# Substitutions in a nanobody against a Bacillota nucleotidyltransferase domain protein

The target is a polymerase beta nucleotidyltransferase domain-containing protein from Bacillota.

Target sequence: MNIDKDKVNKIIQFLTGNIEPYLIYLFGTSVNGIFREDSDIDIAFISDSNTTDYEIFMLAQKLANILKRDVDLINLKKASTVFRIQVIAKGEKIYCSDNKRRAYFEMYAFKDYATLNEEREIVLKNIKKRGKIYE

Starting nanobody (VHH), numbered sequentially rather than by an antibody scheme: QVQLVESGGGLVQAGGSLRLSCAASGFLSRIIYMAWYRQAPGKQRELVAAIRSDDPTAYADFVKGRFTISRGNAKNTVYLQMNSLSVEDTAVYYCATLILYPDGSLYVYWGQGTQVTVSS

Predicted structure:
């Protein structure tokens, strides 16, 4: 993980105090890239609260002010099948208060992606059967 | 190209045990998840258990502590220990894996399945 521990602790304290998440991931350059002074901080979470997109945007702005960095804050409950599995596979879990719910969320994200992948394979086979392959 | 091969299925009496194995081969890169699914005739394929590379395991509710998923010493192998089997566990059991490649792509691969039949 490329981001320092002090910033990680501030993220956890801010989010747990505002939206009570049970799961937080970091993703993007804070985990997998070269993390620089001007790098964005990409955060994904799951919470039981019914936080609107506007409220999440406002929280991201407040957190950006605390961290002195641009922040992208994503609700994984509303994210696409592909985005969920990318965060789970490539990201770094920084907070979990309920490991059972975490394990089930991740298991079903994988199940949903596996279903999507199988459907994609059927479509690709049908295209090849008709003699056309899209590049 | 990735291939998954399941083994260990068979016929067992109710109350008995079986251990399924799944071995992945080919261009594996980083295995993120391995999982077991099952499909009974005329029913939808359902998730049984999954294990992540950094070891959180999860089980479907119907497992109720009877099954245990584990990774082998070779990171490309997963097991399903099934105890206290009942007739309702009769199904084809499939292995699945999620693999992350260096270019950032994620792929799911499936095995051909192994039959488990539980007799009363």
């Amino acid at each position: 993980m490329n981001i320092d521990k002090d910033k990680v602790n501030k993220i956890i304290q801010f989010l747990t105090g505002n939206i009570e998440p049970y799961l937080i991931y970091l993703f993007g350059t804070s985990v997998n890239g070269i993390f620089r002074e001007d790098s964005d901080i990409d955060i994904a979470f799951i919470s039981d609260s019914n936080t609107t997109d506007y409220e999440i945007f406002m929280l991201a702005q407040k957190l950006a002010n605390i961290l002195k960095r641009d922040v992208d804050l994503i609700n994984l409950k509303k994210a696409s099948t592909v985005f969920r599995i990318q965060v789970i596979a490539k990201g770094e879990k920084i907070y979990c208060s309920d490991n059972k719910r975490r394990a089930y969320f991740e298991m079903y994200a994988f199940k949903d992606y596996a279903t999507l992948n199988e459907e994609r394979e059927i479509v690709l086979k049908n295209i090849k059967k008709r003699g056309k392959i899209y590049e | 190209q990735v291939q998954l091969v399941e083994s260990g299925g068979g016929l067992v009496q109710a109350g008995g045990s079986l251990r399924l194995s799944c071995a992945a081969s080919g261009f594996l890169s980083r295995i993120i998840y391995m999982a077991w699914y099952r499909q009974a005739p005329g029913k939808q394929r359902e998730l049984v258990a999954a294990i992540r590379s950094d070891d959180p395991t999860a089980y479907a509710d119907f497992v109720k502590g009877r099954f245990t998923i584990s990774r082998g010493n070779a990171k490309n192998t997963v097991y399903l220990q099934m105890n206290s089997l009942s007739v309702e566990d009769t199904a084809v059991y499939y292995c699945a894996t999620l693999i992350l490649y260096p270019d950032g792509s994620l792929y799911v691969y499936w095995g051909q399945g192994t039959q488990v039949t539980v007799s009363s």

All structures and outcomes here are computed predictions, not measurements, and real binding may differ.

## Design 1: D54R/V108T

The predicted affinity of D54R/V108T comes out far behind that of the starting nanobody, which remains the parent sequence. In CDR2, D54 forms a salt bridge with target R102, whereas arginine brings a like charge and finds no stable partner. In CDR3, V108 lies against target F110, Y113, A114 and N117. Threonine, similar in shape but polar, retains A114 and hydrogen bonds to N117 but leaves both aromatic rings.

The backbone hydrogen bond between binder Y59 and target Y104 also disappears. Either substitution could account for the loss.

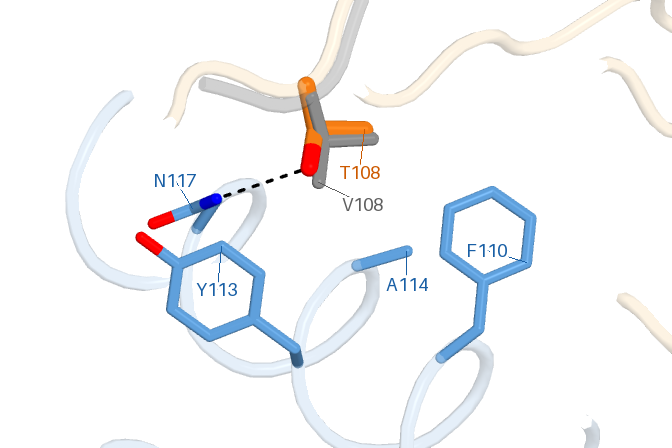
V108T beside target F110, Y113, A114 and N117, with the old side chain in gray, the new one in orange and target residues in blue. In every panel, a dashed line is a polar contact in that particular model; only those that persist from model to model count as bonds in the text.

## Design 2: G104D/V108F

Summary for G104D/V108F: a setback in predicted binding. Aspartate at CDR3 position 104 preserves the backbone hydrogen bond to target K90 and adds packing and a salt bridge there. Phenylalanine at 108 still reaches target F110, A114 and N117, but gives up valine's contact with Y113 and its backbone hydrogen bond to N117.

Binder Y37 moves from target K111 to F110, and binder A50 leaves target M107. The bulky ring may cost more than the salt bridge returns, though the effects are not separated.

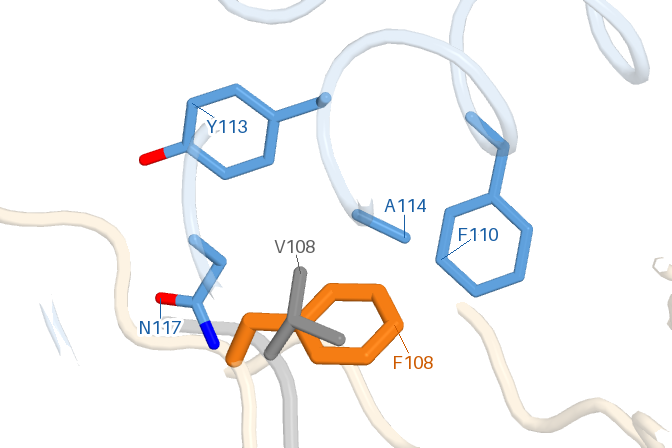
V108F with target F110, Y113, A114 and N117.

## Design 3: A35R/L106K

On a quick pass, A35R/L106K seems to hurt predicted binding badly. In the parent sequence, A35 of CDR1 sits against target F110, and L106 of CDR3 covers target I85, Q86, A89 and Y113. The variant cannot be placed reliably on the target, so its contacts are unknown. Long, charged side chains are plausibly a poor match for these largely nonpolar surfaces.

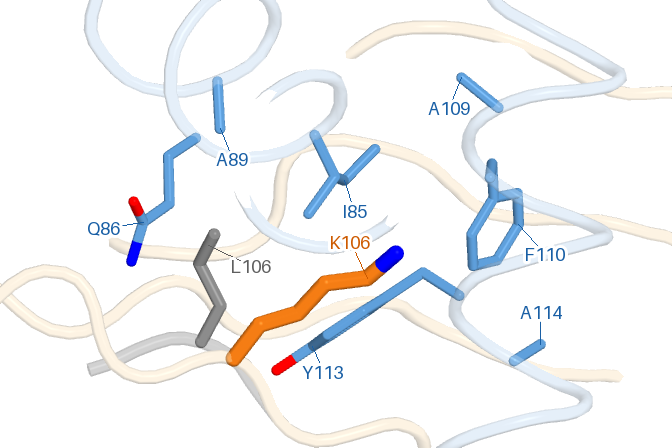
L106K, with the variant laid onto the parent's pose, near target I85, Q86, A89 and Y113.

## Design 4: R52L/P56Q

Set against the parent sequence, R52L/P56Q comes out ahead in modelled affinity. R52 in CDR2 contacts target I88, hydrogen bonds to its backbone and forms a salt bridge with target E106, but it also sits near the positive charge of target R102. Leucine trades all this for packing against target A103 and E106. Nearby, Q56 only grazes target N99, R102 and A103, much as proline grazes R102.

Binder D54 gains a salt bridge with target K93, while binder Y37 loses target K111 and binder L106 loses target Y113. Relief of charge repulsion is a reasonable explanation, although neither substitution is tested alone. Both pass into the new parent sequence.

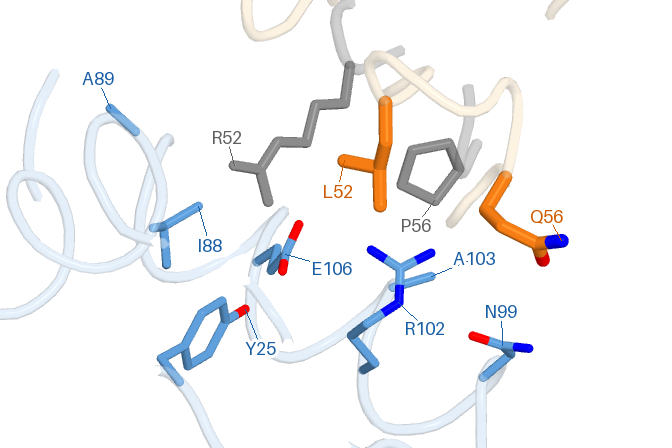
R52L/P56Q among target I88, N99, R102, A103 and E106.

## Design 5: Y33R/L98W

Summary for Y33R/L98W: a large predicted setback. The parent's Y33, in CDR1, rests against target E106 and F110, and its L98, in CDR3, fits among target I85, F110 and Y113. No dependable binding arrangement emerges for the variant. Tryptophan may be too large for leucine's space, and arginine may be unwelcome beside target F110, but there are no new contacts to check either idea against.

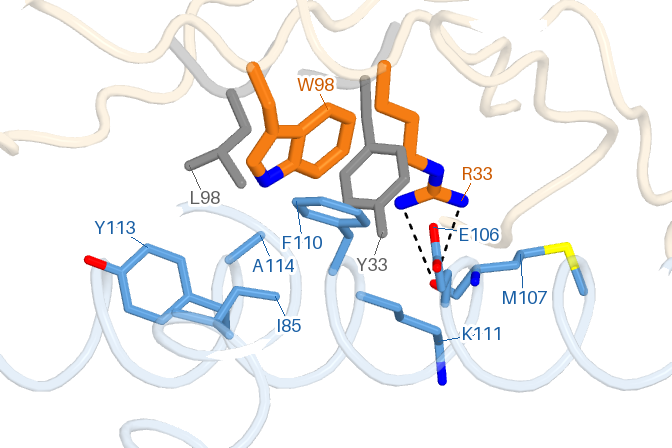
Y33R/L98W with target I85, E106, F110 and Y113.

## Design 6: D54T/L98I

At first look, D54T/L98I seems to weaken modelled binding greatly. Neutral threonine forfeits the salt bridges from D54 to target K93 and R102 and makes no lasting contact in their place. Isoleucine at 98, branched closer to the backbone than leucine, keeps target F110 but loses I85 and Y113.

The whole nanobody shifts. Its I32 and L52 move onto target F110, with L52 also reaching M107, while its Y33, A35 and L47 lose packing with target E106, F110 and M107, respectively. Both the missing charge and the altered shape may contribute.

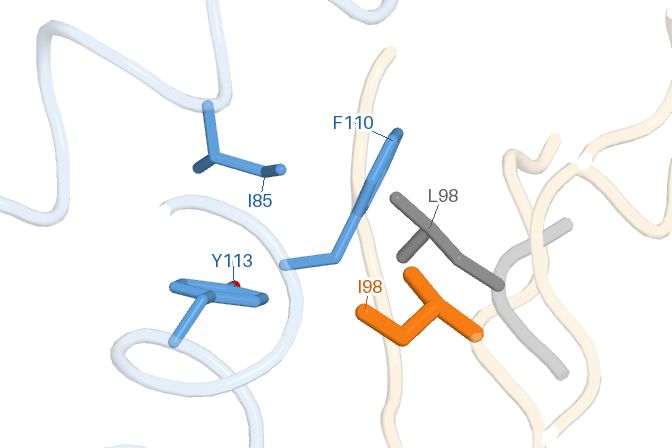
L98I with target I85, F110 and Y113.

## Design 7: Y33K/L52N

The computed affinity of Y33K/L52N falls behind that of the parent sequence. Lysine at 33 maintains packing with target E106 and F110 and adds a salt bridge to E106. Asparagine at 52 hydrogen bonds to that same glutamate, replacing leucine's packing with target A103 and E106.

Binder Q56 settles against target N99 and binder L106 regains target Y113, but the bridge from binder D54 to target K93 breaks. Polar groups must shed water to enter an interface, and the new bonds may not repay that cost.

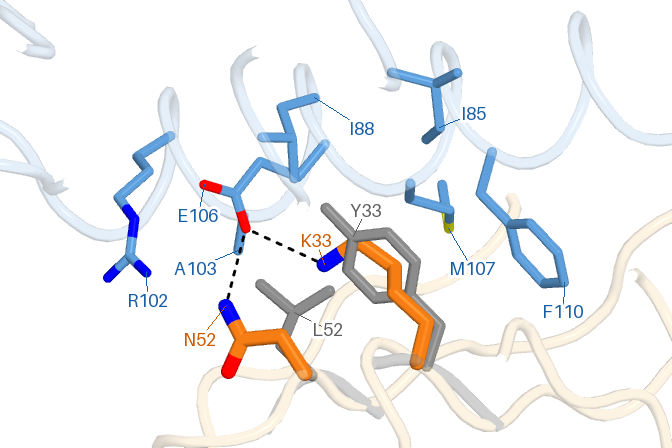
Y33K/L52N near target A103, E106 and F110.

## Design 8: A58I/L98W

For A58I/L98W, the prediction amounts to a large setback. The small A58 of CDR2 nestles against target A103, Y104 and M107, and binder L98 meets target I85, F110 and Y113. Both substitutions add bulk, and the variant's placement is too uncertain to assign contacts. L98W is shared with design 5, which casts suspicion on tryptophan without clearing A58I.

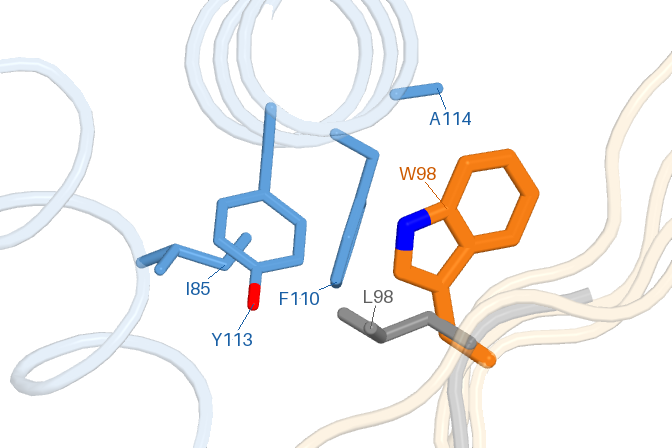
L98W with target I85, F110, Y113 and A114.

## Design 9: Q56A/A96V

A quick pass on Q56A/A96V suggests that it helps predicted binding. Position 56 stays peripheral, with alanine just brushing target R102 and A103. At the base of CDR3, both alanine and valine at 96 touch target F110, but valine offers the ring more nonpolar surface and may fill the space better.

Binder Y33 gains target I85, while binder V108 loses target F110 and A114. Both substitutions are carried into the parent sequence.

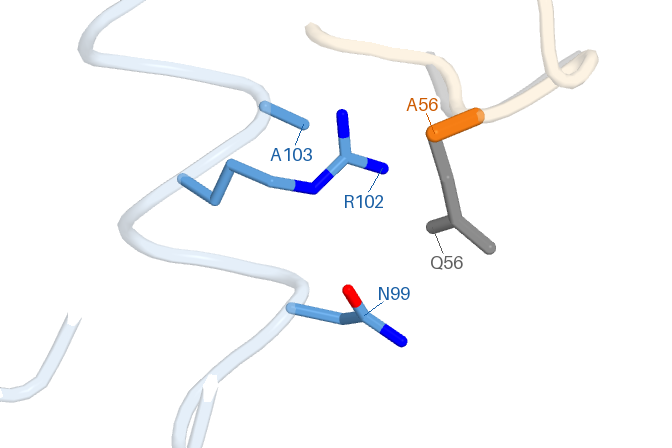
Q56A beside target N99, R102 and A103.

## Design 10: V96A

The expected affinity of the V96A reversion comes out behind the parent's. Alanine here fails to hold valine's contact with target F110. Binder Y33 also loses target I85 and E106, including a hydrogen bond to the E106 backbone, although binder V108 recovers target A114. This single substitution isolates a predicted benefit of V96, which stays, and suggests that valine contributes to the gain in design 9.

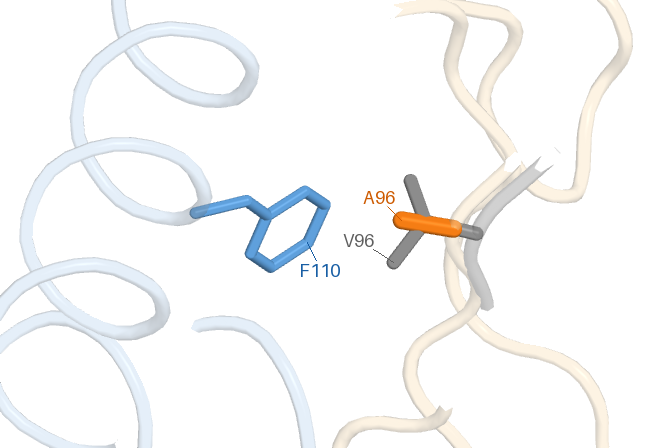
V96A beside target F110.

## Design 11: L106I

Summary for L106I: a setback in computed binding. In this parent, L106 lies against target Q86 and A89. Isoleucine instead meets target I85 and Y113, with a backbone hydrogen bond to the latter.

Binder I32, Y37 and L47 pick up target F110, K111 and Y108, respectively, while binder Y33 loses target I85 and E106. These mixed changes do not clearly explain the result, but the predictions prefer leucine to its isomer here.

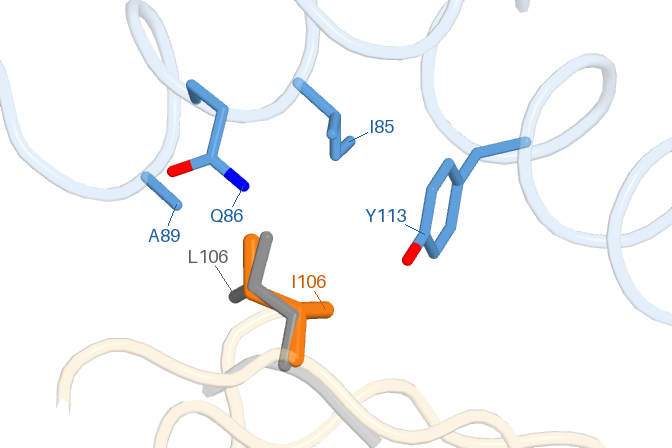
L106I with target I85, Q86, A89 and Y113.

## Design 12: Y33I

On a quick reading, Y33I seems to help modelled binding. Tyrosine spans target I85, I88, E106 and F110 and hydrogen bonds to the E106 backbone. Isoleucine touches only F110.

Elsewhere, binder L47 gains target Y108, binder L106 gains target I85, and binder V108 returns to target F110. A more compact hydrophobic residue may let the surrounding surface seat better, even though it reaches less of the target itself. Y33I joins the parent sequence.

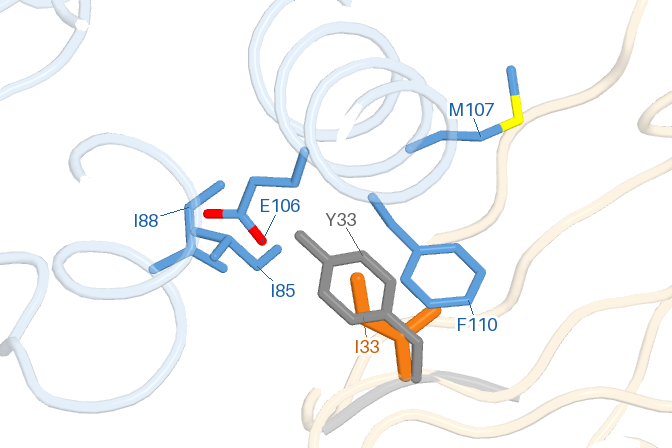
Y33I among target I85, I88, E106 and F110.

## Design 13: L98Y/V108M

In predicted affinity, L98Y/V108M trails the parent sequence. Tyrosine at 98 keeps target F110 and Y113 and adds a hydrogen bond to the F110 backbone, but loses I85. Methionine at 108 contacts target A114 in place of valine's F110, Y113 and N117.

The salt bridge from framework R45 to target E118 is also lost, as are the contacts of binder L47 with target Y108 and binder V96 with target F110. The larger side chains may disturb the fit around F110.

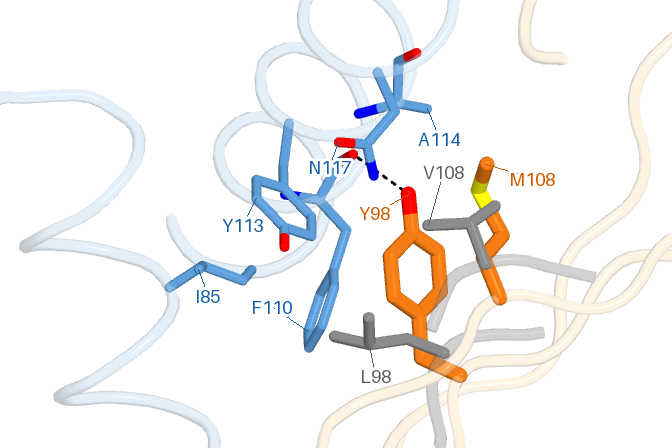
L98Y/V108M with target I85, F110, Y113, A114 and N117.

## Design 14: I33V

Summary for I33V: a neutral change in predicted binding. Valine touches target F110 as isoleucine does, and the loss of contact between binder L47 and target Y108 has no evident cost. Either compact, branched side chain appears to suit position 33. The parent sequence keeps I33.

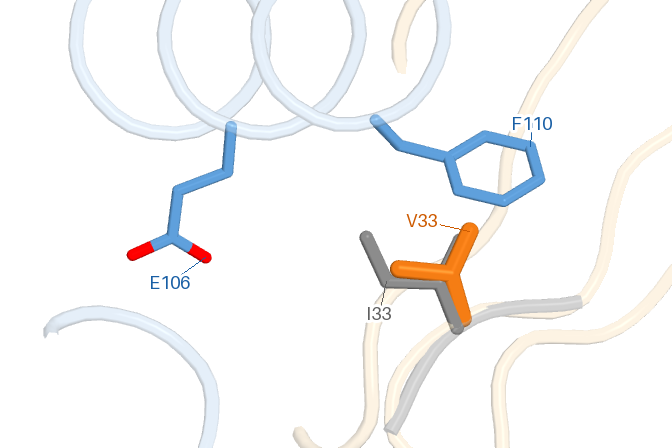
I33V beside target E106 and F110.

## Design 15: R30Y/Y59A

At a glance, R30Y/Y59A seems binding-neutral in the prediction. R30 in CDR1 only skims target A89, and tyrosine there has no consistent partner. In CDR2, the hydrogen bond from position 59 to target Y104 survives the change to alanine, as expected for a bond made through the backbone. Binder L106 loses target I85 without apparent penalty. Neither substitution is carried forward.

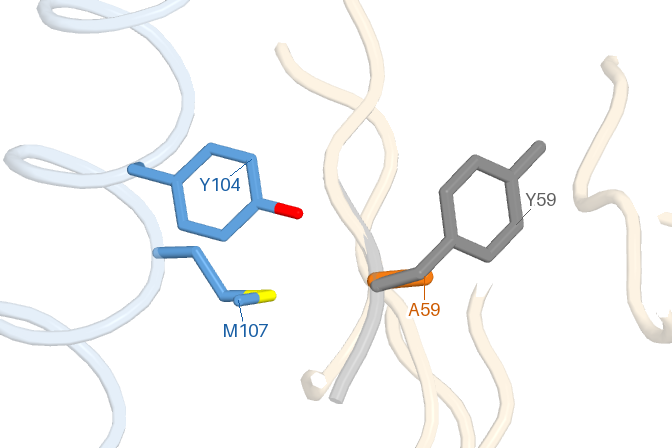
Y59A with target Y104 and M107.

## Design 16: I32F/A35E

The modelled affinity of I32F/A35E comes out behind that of the parent sequence. In CDR1, phenylalanine at 32 extends isoleucine's contact with target A89 to I88. Glutamate at 35 presses against target F110, which alanine only lightly touches, and binder Y37 gains target K111.

The added contacts do not account for the decline. One possibility is the cost of burying a carboxylate against an aromatic ring, though I32F may share the blame.

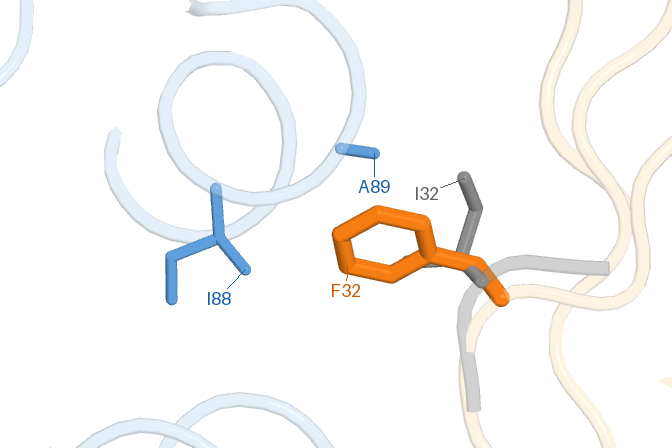
I32F beside target I88 and A89.

## Design 17: A58G/Y107K

A quick pass on A58G/Y107K finds predicted binding about unchanged. Removing the methyl group at 58 reduces packing with target A103, Y104 and M107 to faint contact with Y104 and M107. At CDR3 position 107, neither tyrosine nor lysine engages the target consistently.

Binder R45, L47 and V108 lose target E118, Y108 and F110, respectively, so the contacts leave the even outcome unexplained. The parent sequence stays as it is.

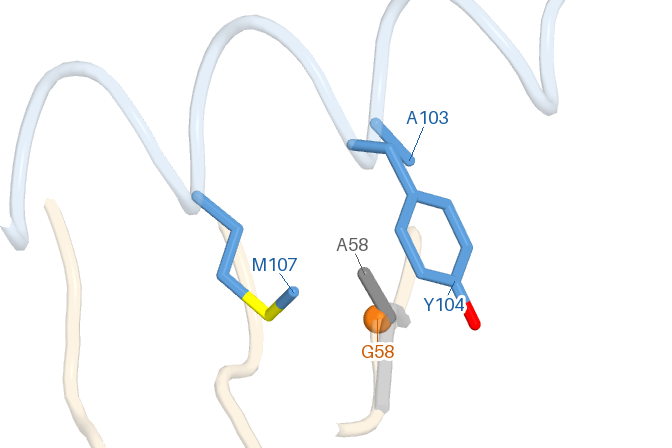
A58G with target A103, Y104 and M107.

## The best sequence and what the predictions favor

Design 12 is the best of the series. It carries Y33I/R52L/P56A/A96V relative to the start, has a confidently modelled interface and is predicted to bind far better than the starting nanobody.

Final sequence: QVQLVESGGGLVQAGGSLRLSCAASGFLSRIIIMAWYRQAPGKQRELVAAILSDDATAYADFVKGRFTISRGNAKNTVYLQMNSLSVEDTAVYYCVTLILYPDGSLYVYWGQGTQVTVSS

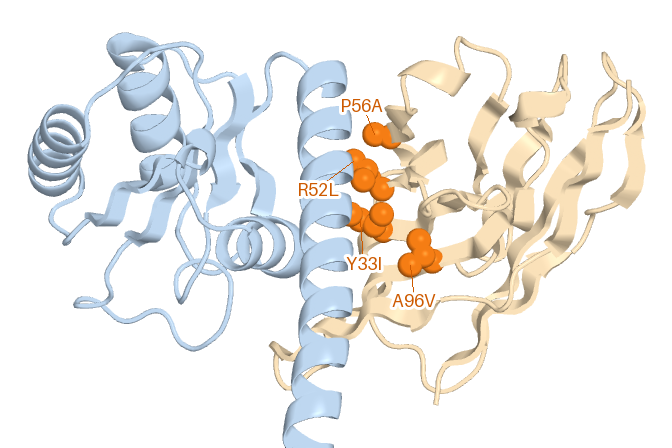
The whole final complex, with the target in pale blue, the binder in pale orange and the side chains of Y33I/R52L/P56A/A96V as orange spheres.

The predictions favor medium-sized aliphatic side chains over the helical surface around target F110, I85 and Y113. Single substitutions support isoleucine or valine at binder position 33, valine over alanine at 96, and leucine over isoleucine at 106. Binder L98 and V108 also look worth keeping, since every design replacing either falls behind, although always with another substitution present.

In CDR2, the favored arrangement is an acidic D54 facing target K93 and R102, with a nonpolar L52 against target A103 and E106. This too rests on paired substitutions. Binder L47, A50 and A58 cover target M107, while binder positions 30, 59 and 107 tolerate the replacements tried, and 58 tolerates glycine.

The predictions argue against large aromatics at binder position 98, charged residues at 33, 35 or 106, and removal of the negative charge at 54. An added salt bridge or hydrogen bond does not reliably improve predicted binding to this target, which appears to depend more on a close nonpolar fit around its F110.